# Shaping a nanobody against an archaeal NAC protein

The target was the nascent polypeptide-associated complex (NAC) protein of *Thermoplasma volcanium*.

Target sequence: MIPGRMNSREMRRLMAQMGIKSTEMDDVKKVIFVGKEKDYVIENAQVTMIEAQGVKTFQVVGDFRETPKKQEGKKEETFPEDDIKLVMDQTGVAREKAIEALKAASGEPAQAILNLTQK

Starting nanobody: EVQLVESGGGVVQPGGSLRLSCAASGFTIGNYFMYWYRQAAGIERELIASITPANVTYYVDSVKGRFTISRDNSENTMYLQMNSLRAEDTGLYYCAAGLLLFTDDDYEVLDSYWGQGTLVTVSS

Folding the sequences together gives this model.
Amino acid sequence: MIPGRMNSREMRRLMAQMGIKSTEMDDVKKVIFVGKEKDYVIENAQVTMIEAQGVKTFQVVGDFRETPKKQEGKKEETFPEDDIKLVMDQTGVAREKAIEALKAASGEPAQAILNLTQK
Amino acid sequence: EVQLVESGGGVVQPGGSLRLSCAASGFTIGNYFMYWYRQAAGIERELIASITPANVTYYVDSVKGRFTISRDNSENTMYLQMNSLRAEDTGLYYCAAGLLLFTDDDYEVLDSYWGQGTLVTVSS
Repeated sequence: MIPGRMNSREMRRLMAQMGIKSTEMDDVKKVIFVGKEKDYVIENAQVTMIEAQGVKTFQVVGDFRETPKKQEGKKEETFPEDDIKLVMDQTGVAREKAIEALKAASGEPAQAILNLTQK
Repeated sequence: EVQLVESGGGVVQPGGSLRLSCAASGFTIGNYFMYWYRQAAGIERELIASITPANVTYYVDSVKGRFTISRDNSENTMYLQMNSLRAEDTGLYYCAAGLLLFTDDDYEVLDSYWGQGTLVTVSS
């Protein structure tokens, strides 16, 4: 036996003796690890479940990326499309300006319209 | 540089105990299958114990009940506690590590490493 090399035949025999089963989970396409500070995403995932003596572990191979968590206090505010259109229709301003006015008015279209129509 | 370094071997009387250590550097052992092998003079190297990343253990019959394999991922080290030692336990003890990628009822070895061995002598 050459040092530094594992014999794959011996390994298969050992795994069978330990009752190790591995099963590809073909219906899993994406894996998301939900972290405390950020999320970790694996796209185009190949997932294999390894079970030994009732203990399950998973190997995941794919396109890894990190993504910031959406924090509710830092979420970019979006407003109902009907409210944005109302502000645009009543004031003639562009969509982006209507959104800015809604933000300044805490999401209230009437206040946003009033603010945009002052002198 | 990647290394596995065994330690803890020595001379011990029959019935005695030894604890072997296998310290890894250059990689983390967490996702590796880890093994202890031994080689006595004139005999092929034999697997005696193994431990999975999930701490599932295996022992050959000749050491079952006397030896305990364990791992401590925070120390990046695997251990072999050897109790009730016998003259036939004399030999060179090697640790090994394998990183395996599994498929349906099969696997591929992505990385493997061997240590240099530590000598255990059980004699009166």

The site comprised the target's N-terminal loop, a helix bearing M11, R12, L14, M15 and M18, and strands around S22 to E24 and T48 to Q59. Numbering is sequential along each chain and follows no antibody scheme.

A script chose the replacements, always applying them to the best design so far. Structures and outcomes alike were computed, not measured: each verdict reflected how a structure prediction model rated the interface.

## CDR3 between helix and strands

The first design made the replacement L100->V in CDR3, where the leucine's backbone had hydrogen-bonded to target Q59. The score was essentially unchanged, and the starting nanobody stayed in place. Valine lay against target M15, a contact that apparently brought no net benefit here.

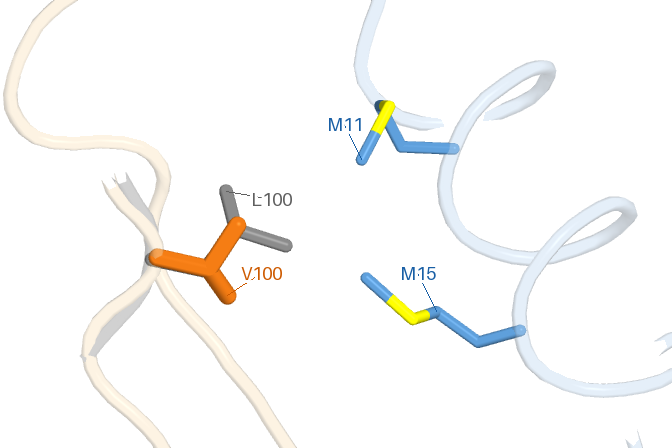
Binder L100->V beside target M11 and M15, with the old side chain gray, the new one orange and target residues blue. Dashes in these pictures mark polar contacts in a single prediction; only those that persist from model to model count as bonds in the text.

Next, L100->V was paired with D104->A. Binder D104 had hydrogen-bonded to the backbone of target E24 while sitting near its negative charge. The design scored level with the start and was set aside. Alanine still touched E24, but the hydrogen bond disappeared, as did a backbone pairing between binder D105 and target S22. Relief from repulsion may have been offset by these losses.

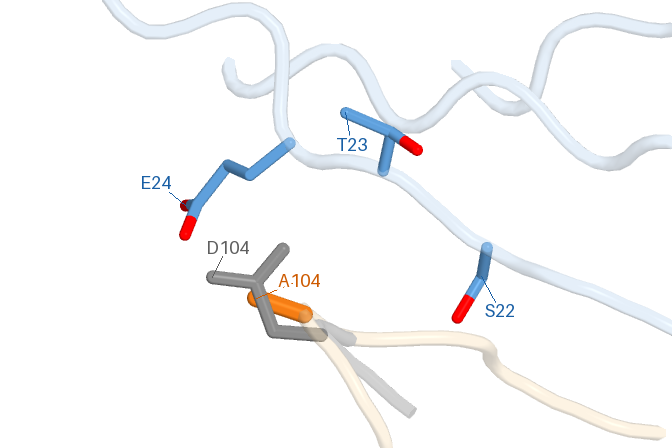
Binder D104->A with target S22, T23 and E24.

## CDR2 at the turn between strands

V56->S replaced a CDR2 valine that had rested on target A52 and Q53. This proved inferior by the score and was dropped. Serine kept contact with Q53 and hydrogen-bonded to the backbone of A52, but that bond probably did not repay the loss of nonpolar surface.

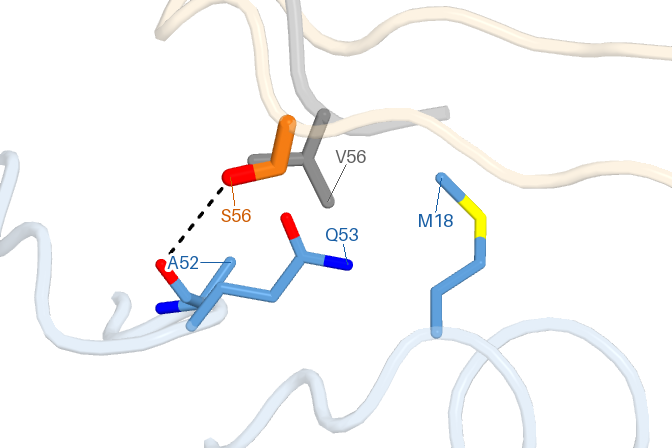
Binder V56->S near target M18, A52 and Q53.

Next door, T57->W enlarged a residue that had only grazed target Q53. The score hardly moved, so threonine stayed. Tryptophan likewise just brushed Q53, suggesting that its extra bulk found little to cover.

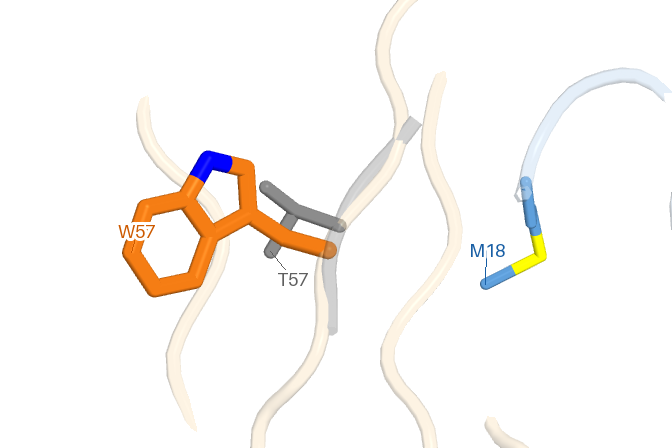
Binder T57->W shown with target M18.

## The strand edge and the CDR2 face

Another design combined L100->V, D104->G and D105->N, at positions that had hydrogen-bonded to target Q59, E24 and S22, respectively. It tied with the start and was not kept. Binder V100 met target M15, but G104 and N105 made only glancing contacts, and binder F102 and T103 lost backbone bonds to the strands. Gains elsewhere, including a salt bridge from binder R45 to target E10, may have compensated.

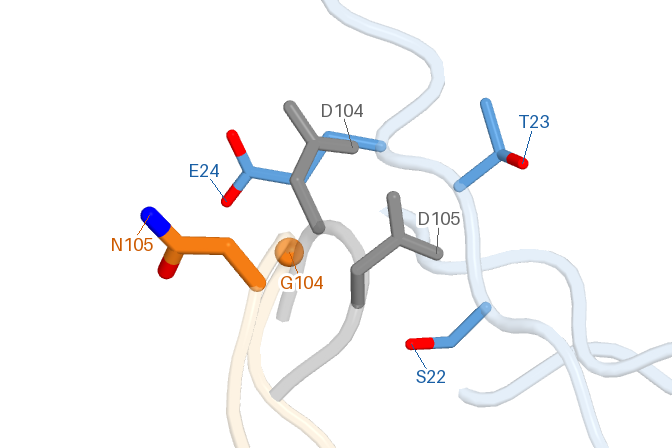
Binder D104->G and D105->N alongside target S22, T23 and E24.

V56->N, Y58->Q and T103->Y came together. The valine had touched target A52 and Q53, the tyrosine had covered target L14, Q17 and M18, and the threonine's backbone had bonded to target S22. By the score, the result was far inferior, and it was discarded. The binder could not be placed reliably, leaving no new contacts to interpret. Lost nonpolar packing in CDR2 or crowding at position 103 could each have contributed.

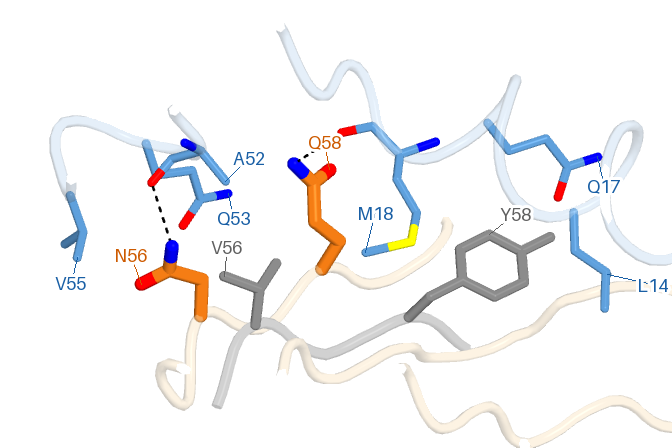
Binder Y58->Q and V56->N with target L14, Q17, M18, A52, Q53 and V55.

A54->F changed a residue that had skimmed target V55 and T57, while T103->S changed the threonine bonded to target S22. The pair was neither superior nor inferior, and was not carried forward. Phenylalanine reached target I50 and T57, and serine preserved the backbone bond, which evidently did not need threonine's methyl group. The contacts did not explain why the added packing brought no gain.

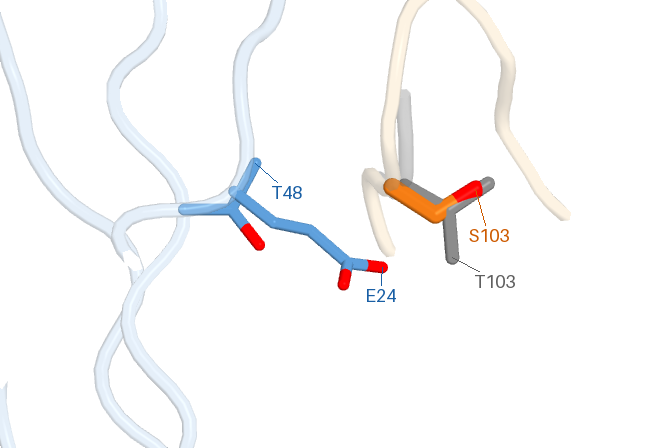
Binder T103->S near target E24 and T48.

The following design carried S50->F, V56->L and D105->Q. The serine had lightly touched target L14 and M18, the valine had sat on target A52 and Q53, and the aspartate had paired with the backbone of target S22. The score was comparable, so the start remained the best design so far. Phenylalanine settled against target M11 and M18, leucine retained A52, and glutamine kept the S22 pairing. However, binder L100 and D104 lost their hydrogen bonds to target Q59 and E24, perhaps cancelling any benefit.

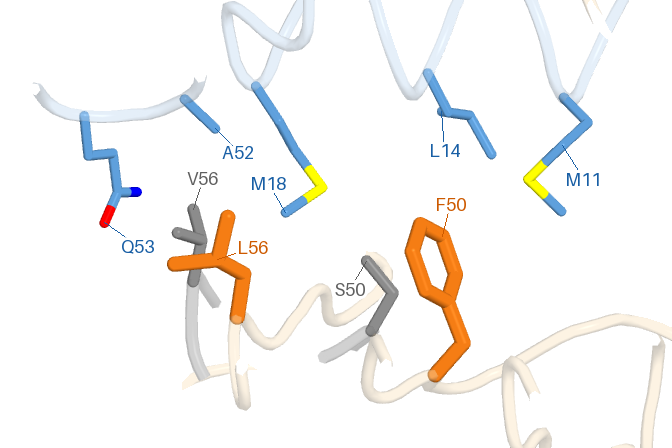
Binder V56->L and S50->F among target M11, L14, M18, A52 and Q53.

## CDR3 along the helix and strand edge

D105->N was then combined with Y107->F. The aspartate had bonded through its backbone to target S22, and the tyrosine had leaned on target M11 and M15. This design was superior by the score, and both replacements were carried forward. Asparagine preserved the S22 bonds, while phenylalanine kept both methionines and added target R12. Removing the hydroxyl may have suited this largely nonpolar patch, and neutralizing position 105 may have eased repulsion within an acidic stretch of CDR3. Neither replacement was tested alone.

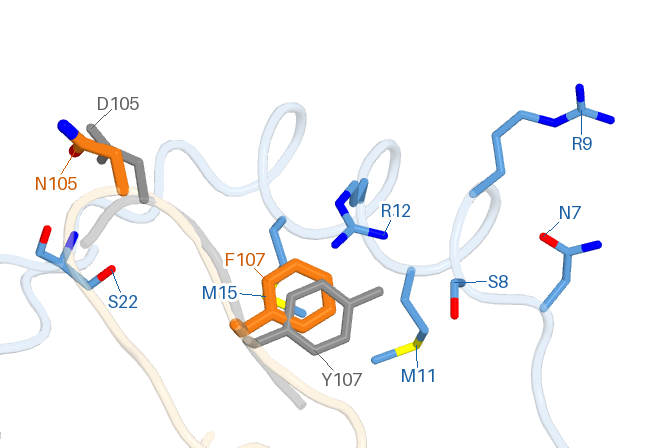
Binder Y107->F and D105->N with target residues including M11, R12, M15 and S22.

On that new background came Y35->V, F107->E and S112->Q. Binder Y35 had contacted target M6, M11 and L14; binder F107 had covered target M11, R12 and M15; and binder S112 had hydrogen-bonded to the backbone of target M6. The score marked this design as far inferior, and it was abandoned. No dependable arrangement of the complex emerged. Removing two aromatic rings and putting a charge against methionines plausibly disrupted the nonpolar core, although the individual effects could not be separated.

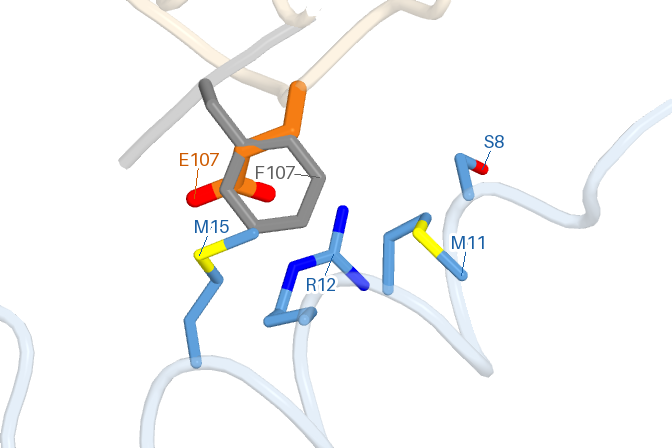
Binder F107->E with target S8, M11, R12 and M15.

T103->L, D104->N and D106->L altered residues that had supplied, respectively, hydrogen bonds to target S22 and E24 and a salt bridge to target R12. This too was far inferior to the best design so far and was dropped. The binder's position became uncertain. Leucine at 106 could not form a salt bridge, and leucine at 103 may have been too bulky, but both explanations remained conjecture.

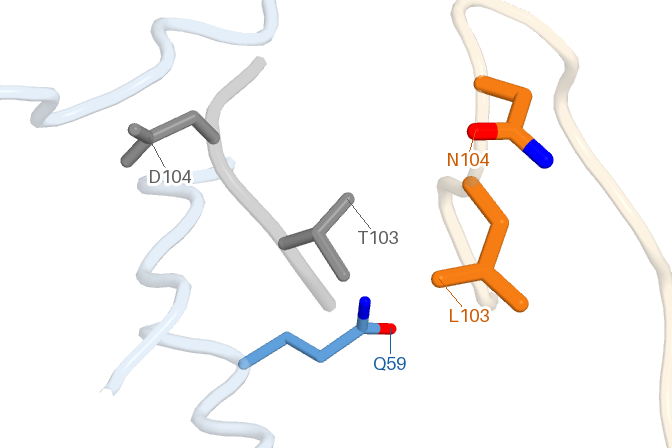
Binder D104->N and T103->L near target Q59, with the old binder overlaid on the new pose.

L100->V then returned alone, now in a binder carrying N105 and F107. Here the leucine had touched target M11 and M15, besides bonding to target Q59. This time the replacement was superior by the score and was kept. Valine retained M15, binder Y37 gained a hydrogen bond to target E10, and binder D104 no longer sat close to the charge of target E24. Similar shifts had accompanied the earlier tie, so the contacts alone did not explain the difference. The smaller side chain's value seemed to depend on the surrounding loop.

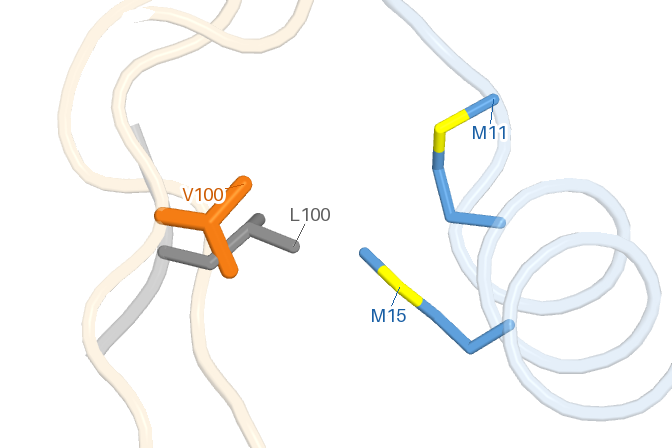
Binder L100->V next to target M11 and M15.

## CDR2 and CDR3 across the site

A54->G, T103->S and V109->I were introduced together. The alanine had grazed target V55 and T57, the threonine's backbone had bonded to target S22, and the valine had lacked any consistent target contact. The combination scored as superior and became the best design so far. Glycine and serine kept their predecessors' contacts, isoleucine reached target M11, and binder R45 gained a salt bridge to target E10 and a hydrogen bond to the backbone of target R5. Fuller coverage of M11 was a plausible contributor, though no single replacement could take the credit.

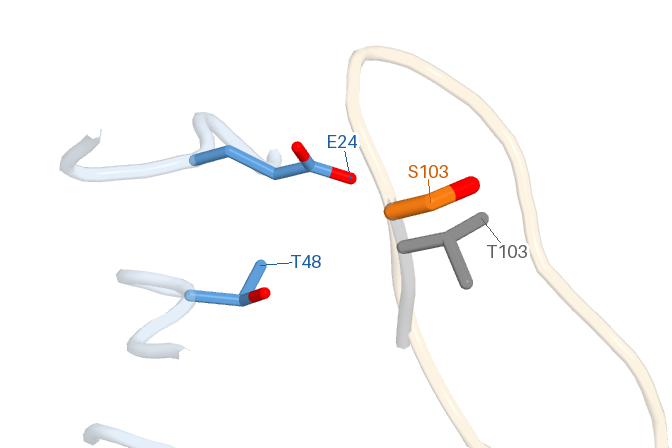
Binder T103->S shown with target E24 and T48.

V56->A and D104->G trimmed two side chains. The valine had nestled among target M18, A52, Q53 and V55, and the aspartate had touched and hydrogen-bonded to target E24. The design came out inferior by the score and was not retained. Alanine reached only A52 and Q53. Glycine made backbone bonds to target S22 and E24, but binder F102, S103 and N105 each lost a backbone bond to the strands. Since D104->G had appeared in an earlier tie, reduced packing at position 56 seemed the likelier cause, although a more flexible CDR3 may have contributed.

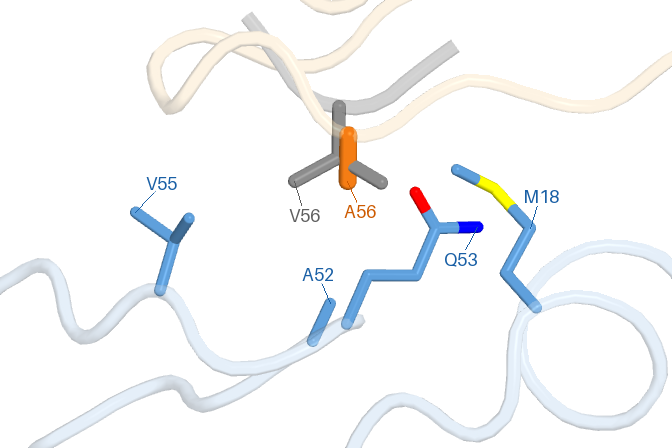
Binder V56->A among target M18, A52, Q53 and V55.

## The interface as a whole

The overall best design carried A54->G, L100->V, T103->S, D105->N, Y107->F and V109->I. It was far superior to the start by the score, and its interface was predicted with moderate confidence.

Final sequence: EVQLVESGGGVVQPGGSLRLSCAASGFTIGNYFMYWYRQAAGIERELIASITPGNVTYYVDSVKGRFTISRDNSENTMYLQMNSLRAEDTGLYYCAAGLVLFSDNDFEILDSYWGQGTLVTVSS

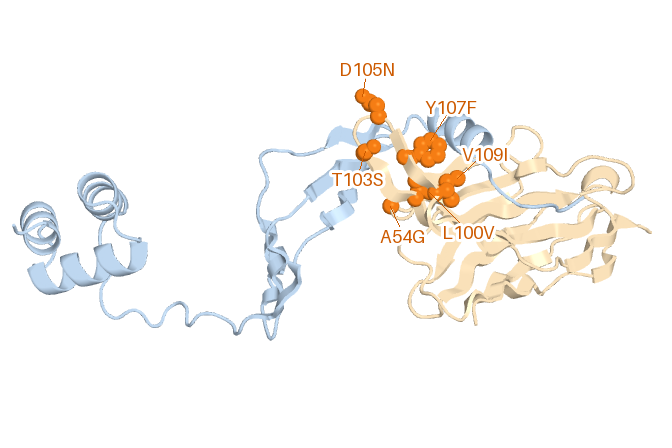
The whole final complex, with the target pale blue, the binder pale orange and side chains that differ from the start as orange spheres.

The predictions favored nonpolar coverage of the target's methionine-rich helix: aromatic rings at binder positions 35, 58 and 107, with aliphatic side chains at 100 and 109. Binder F102, never replaced, bridged the helix and strands. At binder position 56, valine was favored and leucine was tolerated in combination.

Along the target's strand edge, the favored designs kept backbone hydrogen bonds from binder positions 102, 103 and 105, with a small residue at 103 and a neutral amide at 105. Salt bridges from binder D106 to target R12 and binder R45 to target E10 flanked the final interface.

The predictions argued against small or polar residues at binder position 56. More tentatively, because these replacements came in groups, they also disfavored removing the helix-facing rings, placing a charge at 107, adding bulk at 103 or losing the acid at 106.